Designing a minibinder against an LprI domain protein

The target is a lysozyme inhibitor LprI N-terminal domain-containing protein from Cognatiyoonia koreensis, possibly just one domain of it. The binding site is a mostly helical surface that mixes exposed hydrophobic side chains with several arginines.

Target sequence: MCSMRILLFVFLTAANPCFADLSSPEAQLRTFANCAGRLTAQLEFEWLMLDGNSAATQEQRQQIVDILNSMIPDGRGREVLAWRTDARAAQRGLLERAQFASDNTDAAWAKKAAARYLASCTAFLLS

Starting binder, 88 residues: DFKELLKEFFAFIIRLISKLEKNNDDDDDEELEEVFLDDLEILVALFIKFVKGDKDKKTVKQFKRVLNAIDDDFIEYLKLVKKDDDDD

Predicted structure:
Amino acid sequence: MCSMRILLFVFLTAANPCFADLSSPEAQLRTFANCAGRLTAQLEFEWLMLDGNSAATQEQRQQIVDILNSMIPDGRGREVLAWRTDARAAQRGLLERAQFASDNTDAAWAKKAAARYLASCTAFLLS
Amino acid sequence: DFKELLKEFFAFIIRLISKLEKNNDDDDDEELEEVFLDDLEILVALFIKFVKGDKDKKTVKQFKRVLNAIDDDFIEYLKLVKKDDDDD
């Protein structure tokens, strides 16, 4: 009797933490601020280093920024700016390592990491 | 034309400094100054890139488009800072 109730409780607890982490307003704010910063760095890297069309990246960045701006609580603007700036620097670092690192394994890893971060951000905009 | 790229470059810098000066106070300087310096670094690198390329009407138009995007970003940063100041 007790062991069966304990097993059901543990199963429900394990499932709940996964869903709660995805729905937190604080986590959403941090996630979109991070994405705004990383898309900004991606767009700037495309302007500087690539000859490709940056219009898609610019549109994605703007959509993320619009979502972010709709959720910022009063009095937290500077905190959000700092998060965007930190994420911009982090993504810039990965893109520079991907392009210029002398260690090919490190460059390949940085390229994959930069792409994974961007893919997770643009996934919010699929439609 | 190099003269057109240079005119656009300096005109943009003057506008960006003017916006920073209008919105400057002690609490704003640290975050806005960091963002301004990051934008200035990108702007200088972009100017050098565009000067090295063909200096035709297409190049000047593309440089202006990139400048407008940077300006829009800076306006957004100013709104974030101003949102905090308005709450005080």

The binder's second and third helices lie across the site, from target W47 and L48, past L81, to R78 and the loop before it. All structures and outcomes here are computed predictions, not measurements. Each round mutates the template, meaning the best binder so far.

Round 1. What does E31V do in the binder's second helix?

Result: The modelled interaction gets stronger, and this becomes the template. The glutamate rested against target R78, whereas valine meets target L81 and A82, leaving binder D29 to contact the arginine. A small nonpolar side chain probably suits that hydrophobic patch better.

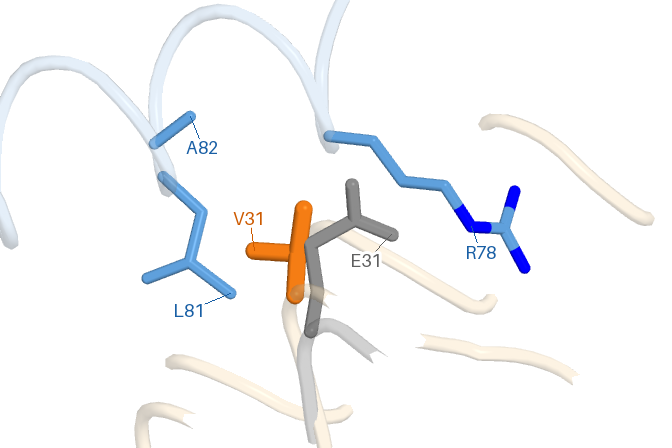
E31V near target R78, L81 and A82, with the old side chain gray, the new one orange and the target blue. In every panel, a dashed line is a polar contact in that particular model; only those that persist from model to model count as bonds in the text.

Round 2. How does K49Y/E76R fare, with one mutation in each contacting helix?

Result: It is a far poorer predicted binder and is discarded. Binder K49 touched target L48 and hydrogen-bonded to the W47 backbone, while binder E76 formed salt bridges with target R61 and R84. The variant has no reliable pose. Putting arginine among arginines is a plausible cause, though the tyrosine may contribute.

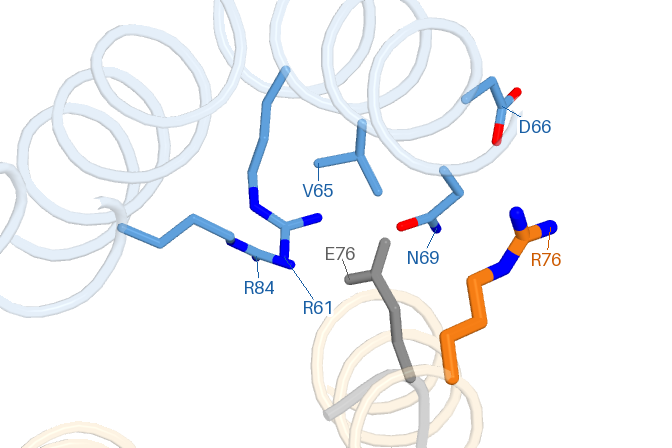
E76R with target R61, V65, N69 and R84.

Round 3. What about L80I/D85Y in the third helix?

Result: The predicted effect is strongly negative, so the template stands. Binder L80 lay against target G77 and L81, and binder D85 paired with target R78. The variant cannot be placed with confidence. Either the lost charge or isoleucine's different branching could be responsible.

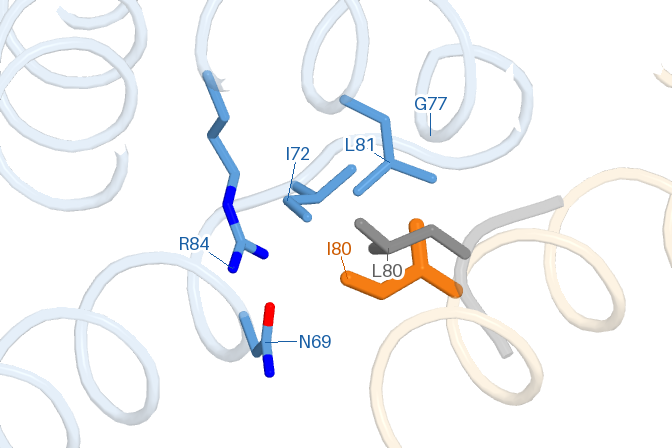
L80I with target I72, G77, L81 and R84.

Round 4. Does K83R, also in the third helix, make a difference?

Result: Predicted binding is about the same, and lysine stays. Both side chains are long and positive, and both hydrogen-bond to the backbone of target I72, so they seem to do the same job.

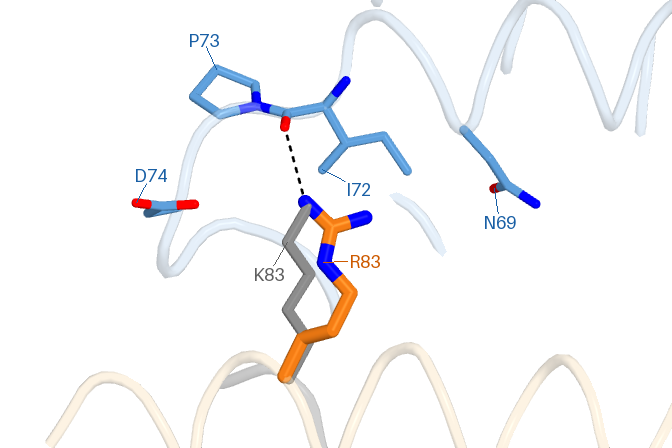
K83R with target N69, I72, P73 and D74.

Round 5. What happens with D28K/I42F, in a loop and the second helix?

Result: The pair is predicted to strengthen binding and is carried forward. Binder I42 touched target E44 and R92; phenylalanine keeps E44 and reaches W47 and L48 instead of R92. Binder A45 also meets target L48, while binder L46 and I70 leave target W47. Position 28 has no lasting contact either way, so the ring covering hydrophobic surface is the likelier explanation, although neither mutation is tested alone.

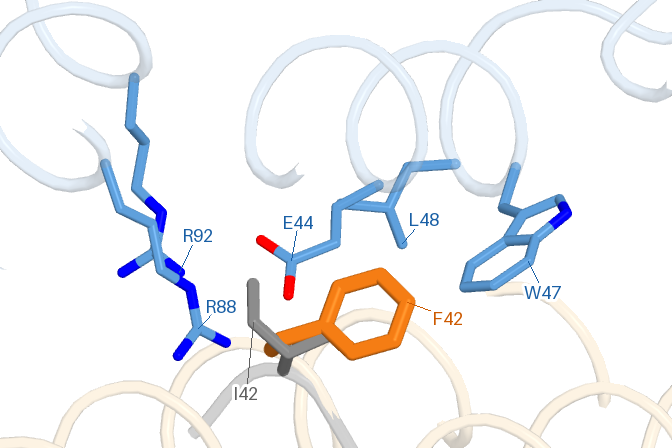
I42F with target E44, W47, L48 and R92.

Round 6. How does K49T do in the second helix?

Result: The modelled interaction hardly changes, and the template is kept. Threonine touches target L48 as lysine did, and binder F50 picks up target L50. Neither length nor positive charge appears essential here.

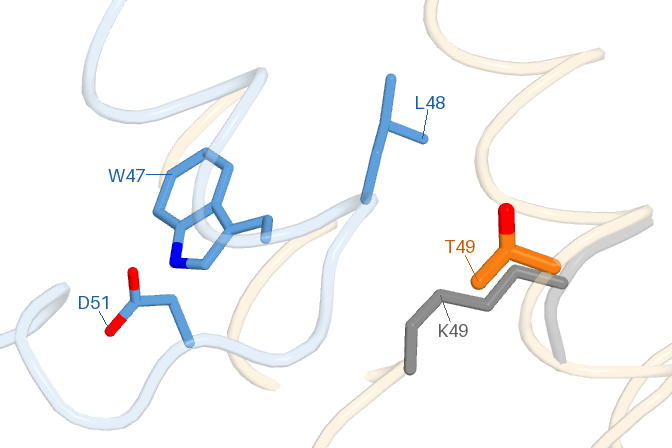
K49T with target W47, L48 and D51.

Round 7. What follows from D84W, toward the end of the third helix?

Result: The modelled interaction gets much weaker, and aspartate is retained. Binder D84 hydrogen-bonded to the backbone of target R76, G77 and R78 and formed a salt bridge with R78. Tryptophan only leans against target G77 and L81. A target helix begins here, exposing backbone NH groups, and a small carboxylate probably caps them in a way that a bulky ring cannot.

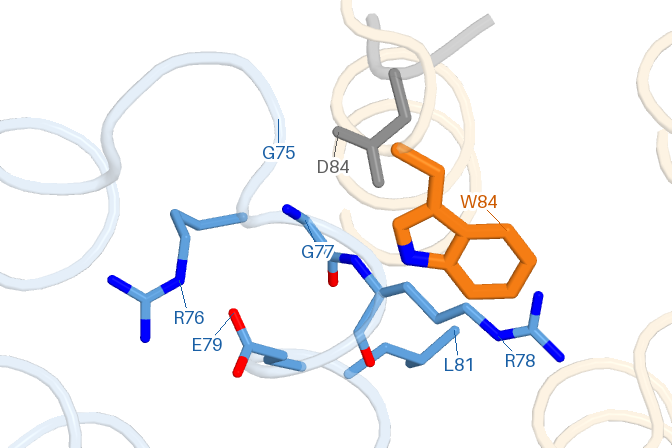
D84W with target R76, G77, R78 and L81.

Round 8. What does the charge reversal R65E do in the third helix?

Result: The predicted effect is neutral, and the mutation is left out. Neither side chain keeps any contact with the target, which may be why the charge matters little.

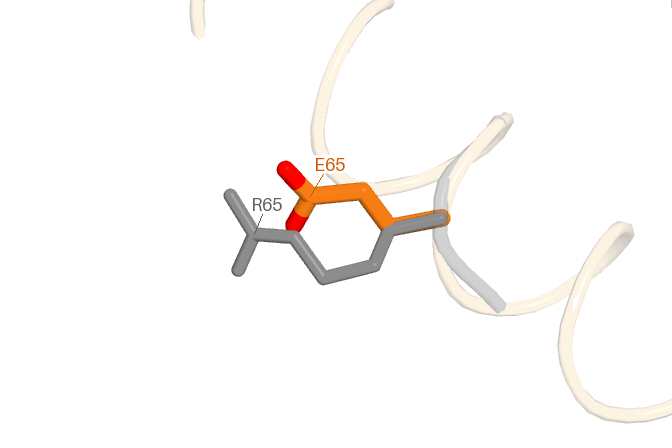
R65E, with no target residue near enough to draw.

Round 9. How does D29L/D85V fare, in the loop and third helix?

Result: It is predicted to weaken binding greatly and is dropped. Both binder aspartates formed salt bridges with target R78, and with nonpolar replacements no dependable pose emerges. This suggests that the arginine favors acidic neighbors, though the two losses cannot be separated.

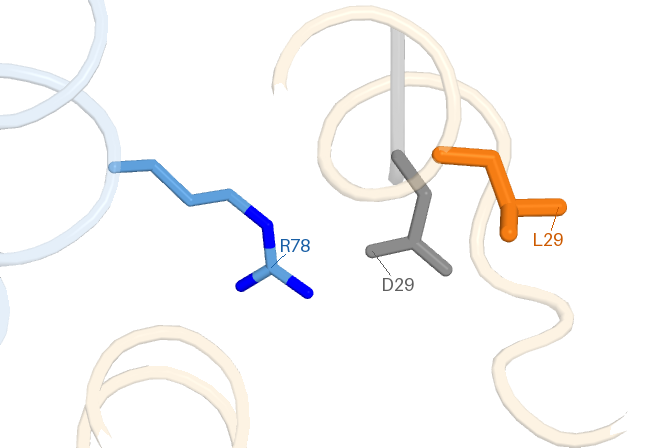
D29L near target R78, with the variant laid onto the template's pose.

Round 10. What about E41D/D84H, spanning both contacting helices?

Result: This is a much poorer predicted binder, so the template stays. Binder E41 had a salt bridge with target R92, which the shorter aspartate only grazes. Binder H84 touches target I72 and bonds through its own backbone to that of target G75, R76 and G77, but the salt bridge to R78 is gone. Given round 7, losing D84 is the main suspect.

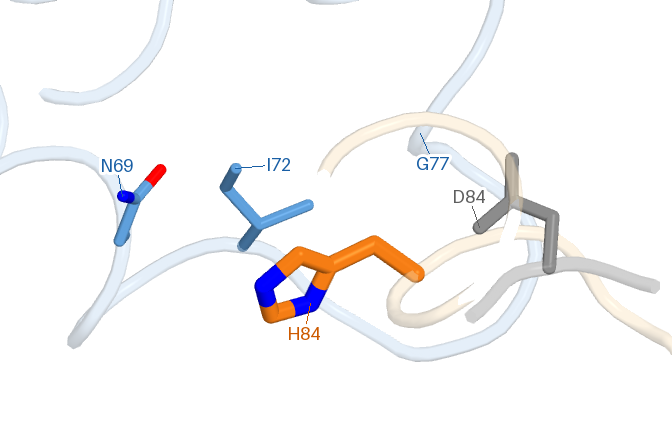
D84H with target N69, I72 and G77, the old binder laid onto the new pose.

Round 11. What does K49I do in the second helix?

Result: Predicted binding stays roughly level, and the mutation is not adopted. Isoleucine has less contact with target L48 than lysine had, while binder F50 meets target L50. A hydrophobic side chain seems to find little extra to cover here.

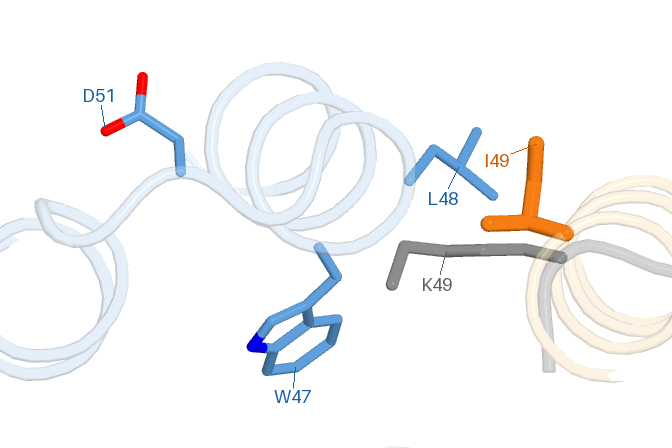
K49I with target W47, L48 and D51.

Round 12. How does E41Y play out in the same helix?

Result: The modelled interaction is about as strong as before, and glutamate remains. Tyrosine lies against target R92, giving up the salt bridge but also removing a negative charge near target E96. Those effects may cancel.

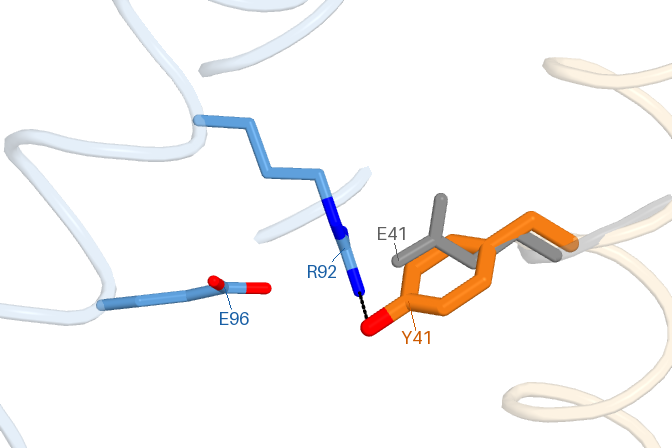
E41Y with target R92 and E96.

Round 13. What if two second-helix glutamates are shortened, in E34D/E41D?

Result: The predicted effect is negligible, and neither is kept. Binder D34 retains only a faint contact with target T85, and binder D41 still pairs with target R92. Both escape nearby target acids, D86 and E96 respectively. Tolerance of E41D here points further toward D84H as the problem in round 10.

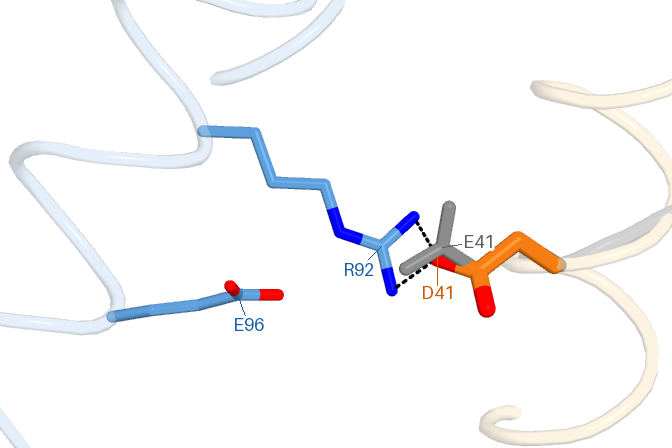
E41D with target R92 and E96.

Round 14. And E34D on its own?

Result: It is an equally good predicted binder, near enough, so the template holds. Again the shorter side chain draws back from target T85 and D86, perhaps trading a little packing for a little less repulsion.

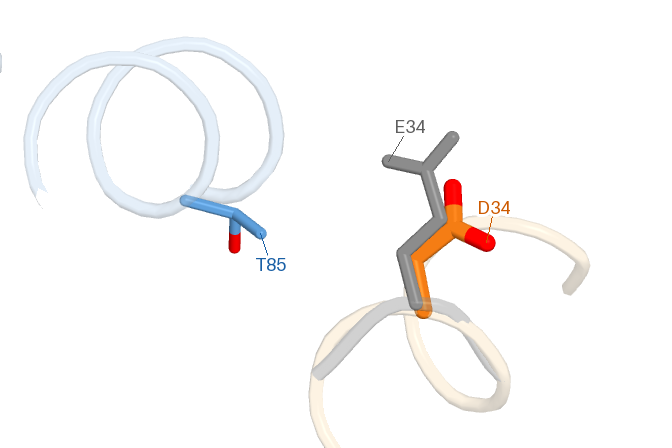
E34D with target T85.

Round 15. What comes of F42H/A69V, one in each contacting helix?

Result: The pair is predicted to weaken binding sharply and is set aside. Histidine at binder 42 keeps target E44 and L48 but loses W47, while valine at binder 69 touches W47 as alanine did. Binder A45 also loses target L48, and binder E41 its salt bridge to target R92. The smaller, more polar ring may cover this patch poorly, or valine may crowd it.

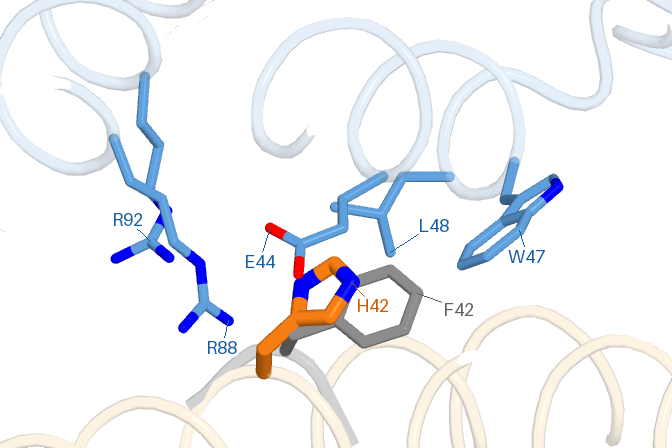
F42H with target E44, W47 and L48.

Round 16. How does K49Q/V81A fare, again across both helices?

Result: The modelled interaction gets weaker, and the template is unchanged. Glutamine keeps lysine's contact with target L48. Alanine at binder 81 still touches target R78 and adds a hydrogen bond through its own backbone, while binder V35 loses target T85. Since position 49 tolerated threonine and isoleucine, the loss of valine's bulk is a reasonable guess, but the contacts do not settle it.

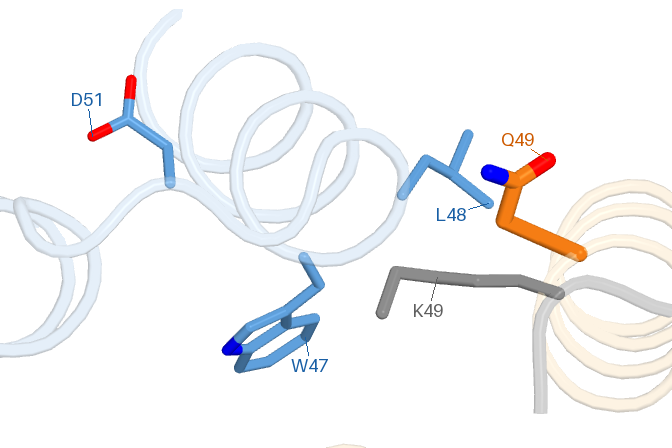
K49Q with target W47, L48 and D51.

Round 17. What does L80Y do in the third helix?

Result: Predicted binding is essentially unchanged, so leucine stays. Tyrosine keeps target G77 and L81, extends to I72 and V80, and hydrogen-bonds to N69 and R84. Meanwhile binder Y77 loses target R84, and binder V31 loses target R78. These losses may offset the wider footprint.

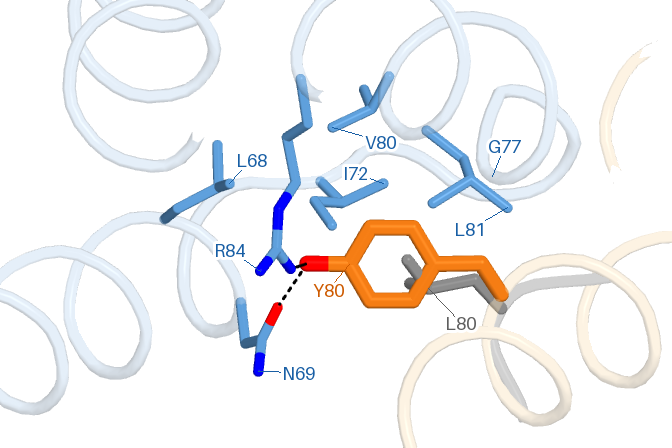
L80Y with target N69, I72, V80, L81 and R84.

Round 18. What happens when D38Q/D72Q replaces an aspartate in each contacting helix?

Result: The predicted effect is positive, and the variant becomes the template. Binder D38 only brushed target T85, R88 and R92. Glutamine hydrogen-bonds to the backbone of target T85 and lies along R88, and its own backbone bonds to R92. Binder 72 has no persistent contact before or after. The longer reach at 38 probably helps, though D72Q could act indirectly.

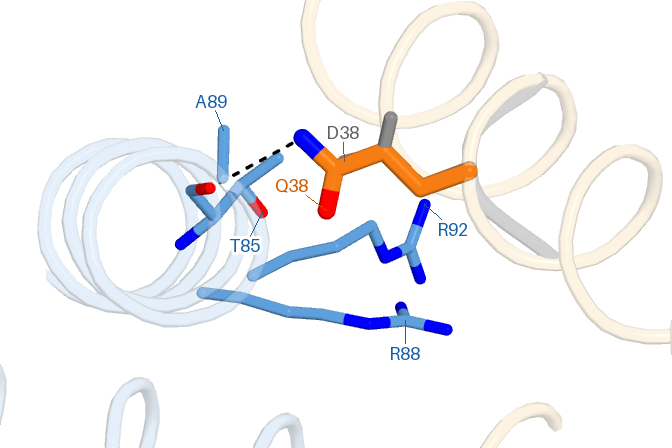
D38Q with target T85, R88, A89 and R92.

Round 19. How does F50Y do in the second helix?

Result: The modelled interaction holds about steady, and phenylalanine is kept. Neither ring makes a consistent target contact, so the added hydroxyl apparently has nothing to engage.

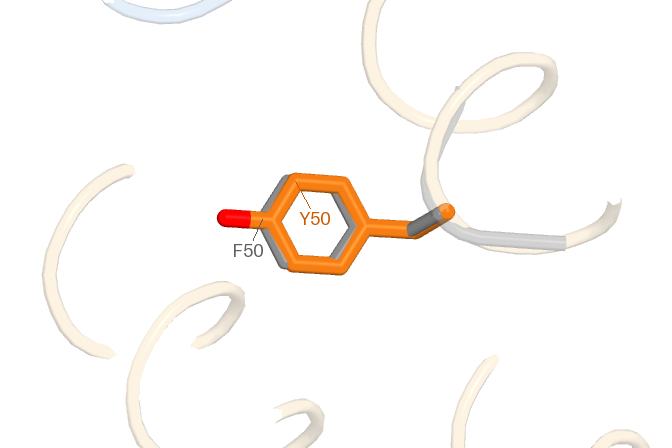
F50Y, with no target residue close enough to show.

The best design overall comes from round 18 and carries D28K/E31V/D38Q/I42F/D72Q. It is a far better predicted binder than the start, with a confidently modelled interface.

Final binder: DFKELLKEFFAFIIRLISKLEKNNDDDKDEVLEEVFLQDLEFLVALFIKFVKGDKDKKTVKQFKRVLNAIDQDFIEYLKLVKKDDDDD

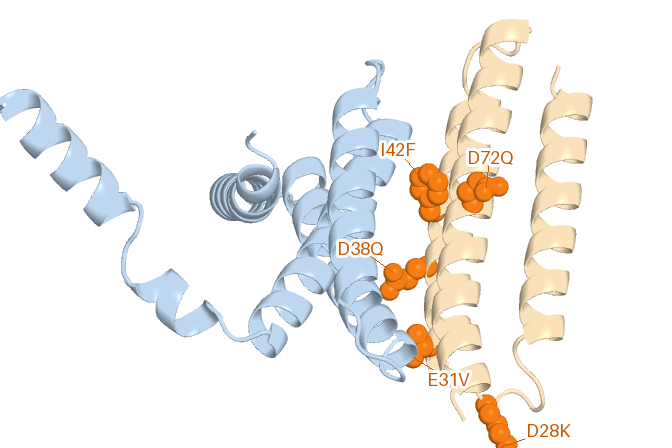
The final complex, with the target pale blue, the binder pale orange and side chains that differ from the start as orange spheres.

For this target, the predictions favor acidic side chains around R78. The clearest case is binder D84, which both pairs with that arginine and bonds to the target backbone beside it. Binder D29 and D85 also pair with R78, and binder E76 with target R84; the evidence for these comes only from double mutations.

On the hydrophobic surfaces, the predictions favor valine at binder 31 against target L81 and A82 and, less certainly, phenylalanine at binder 42 against target W47 and L48. Glutamine at binder 38 appears to suit the stretch from target T85 to R92. Binder 34, 41, 49, 50, 65, 80 and 83 each tolerate at least one substitution without a predicted gain.

The predictions argue against rings at binder 84, stripping acids from around target R78, and placing a positive charge at binder 76. More tentatively, they discourage histidine at binder 42, enlarging binder A69 and shrinking binder V81.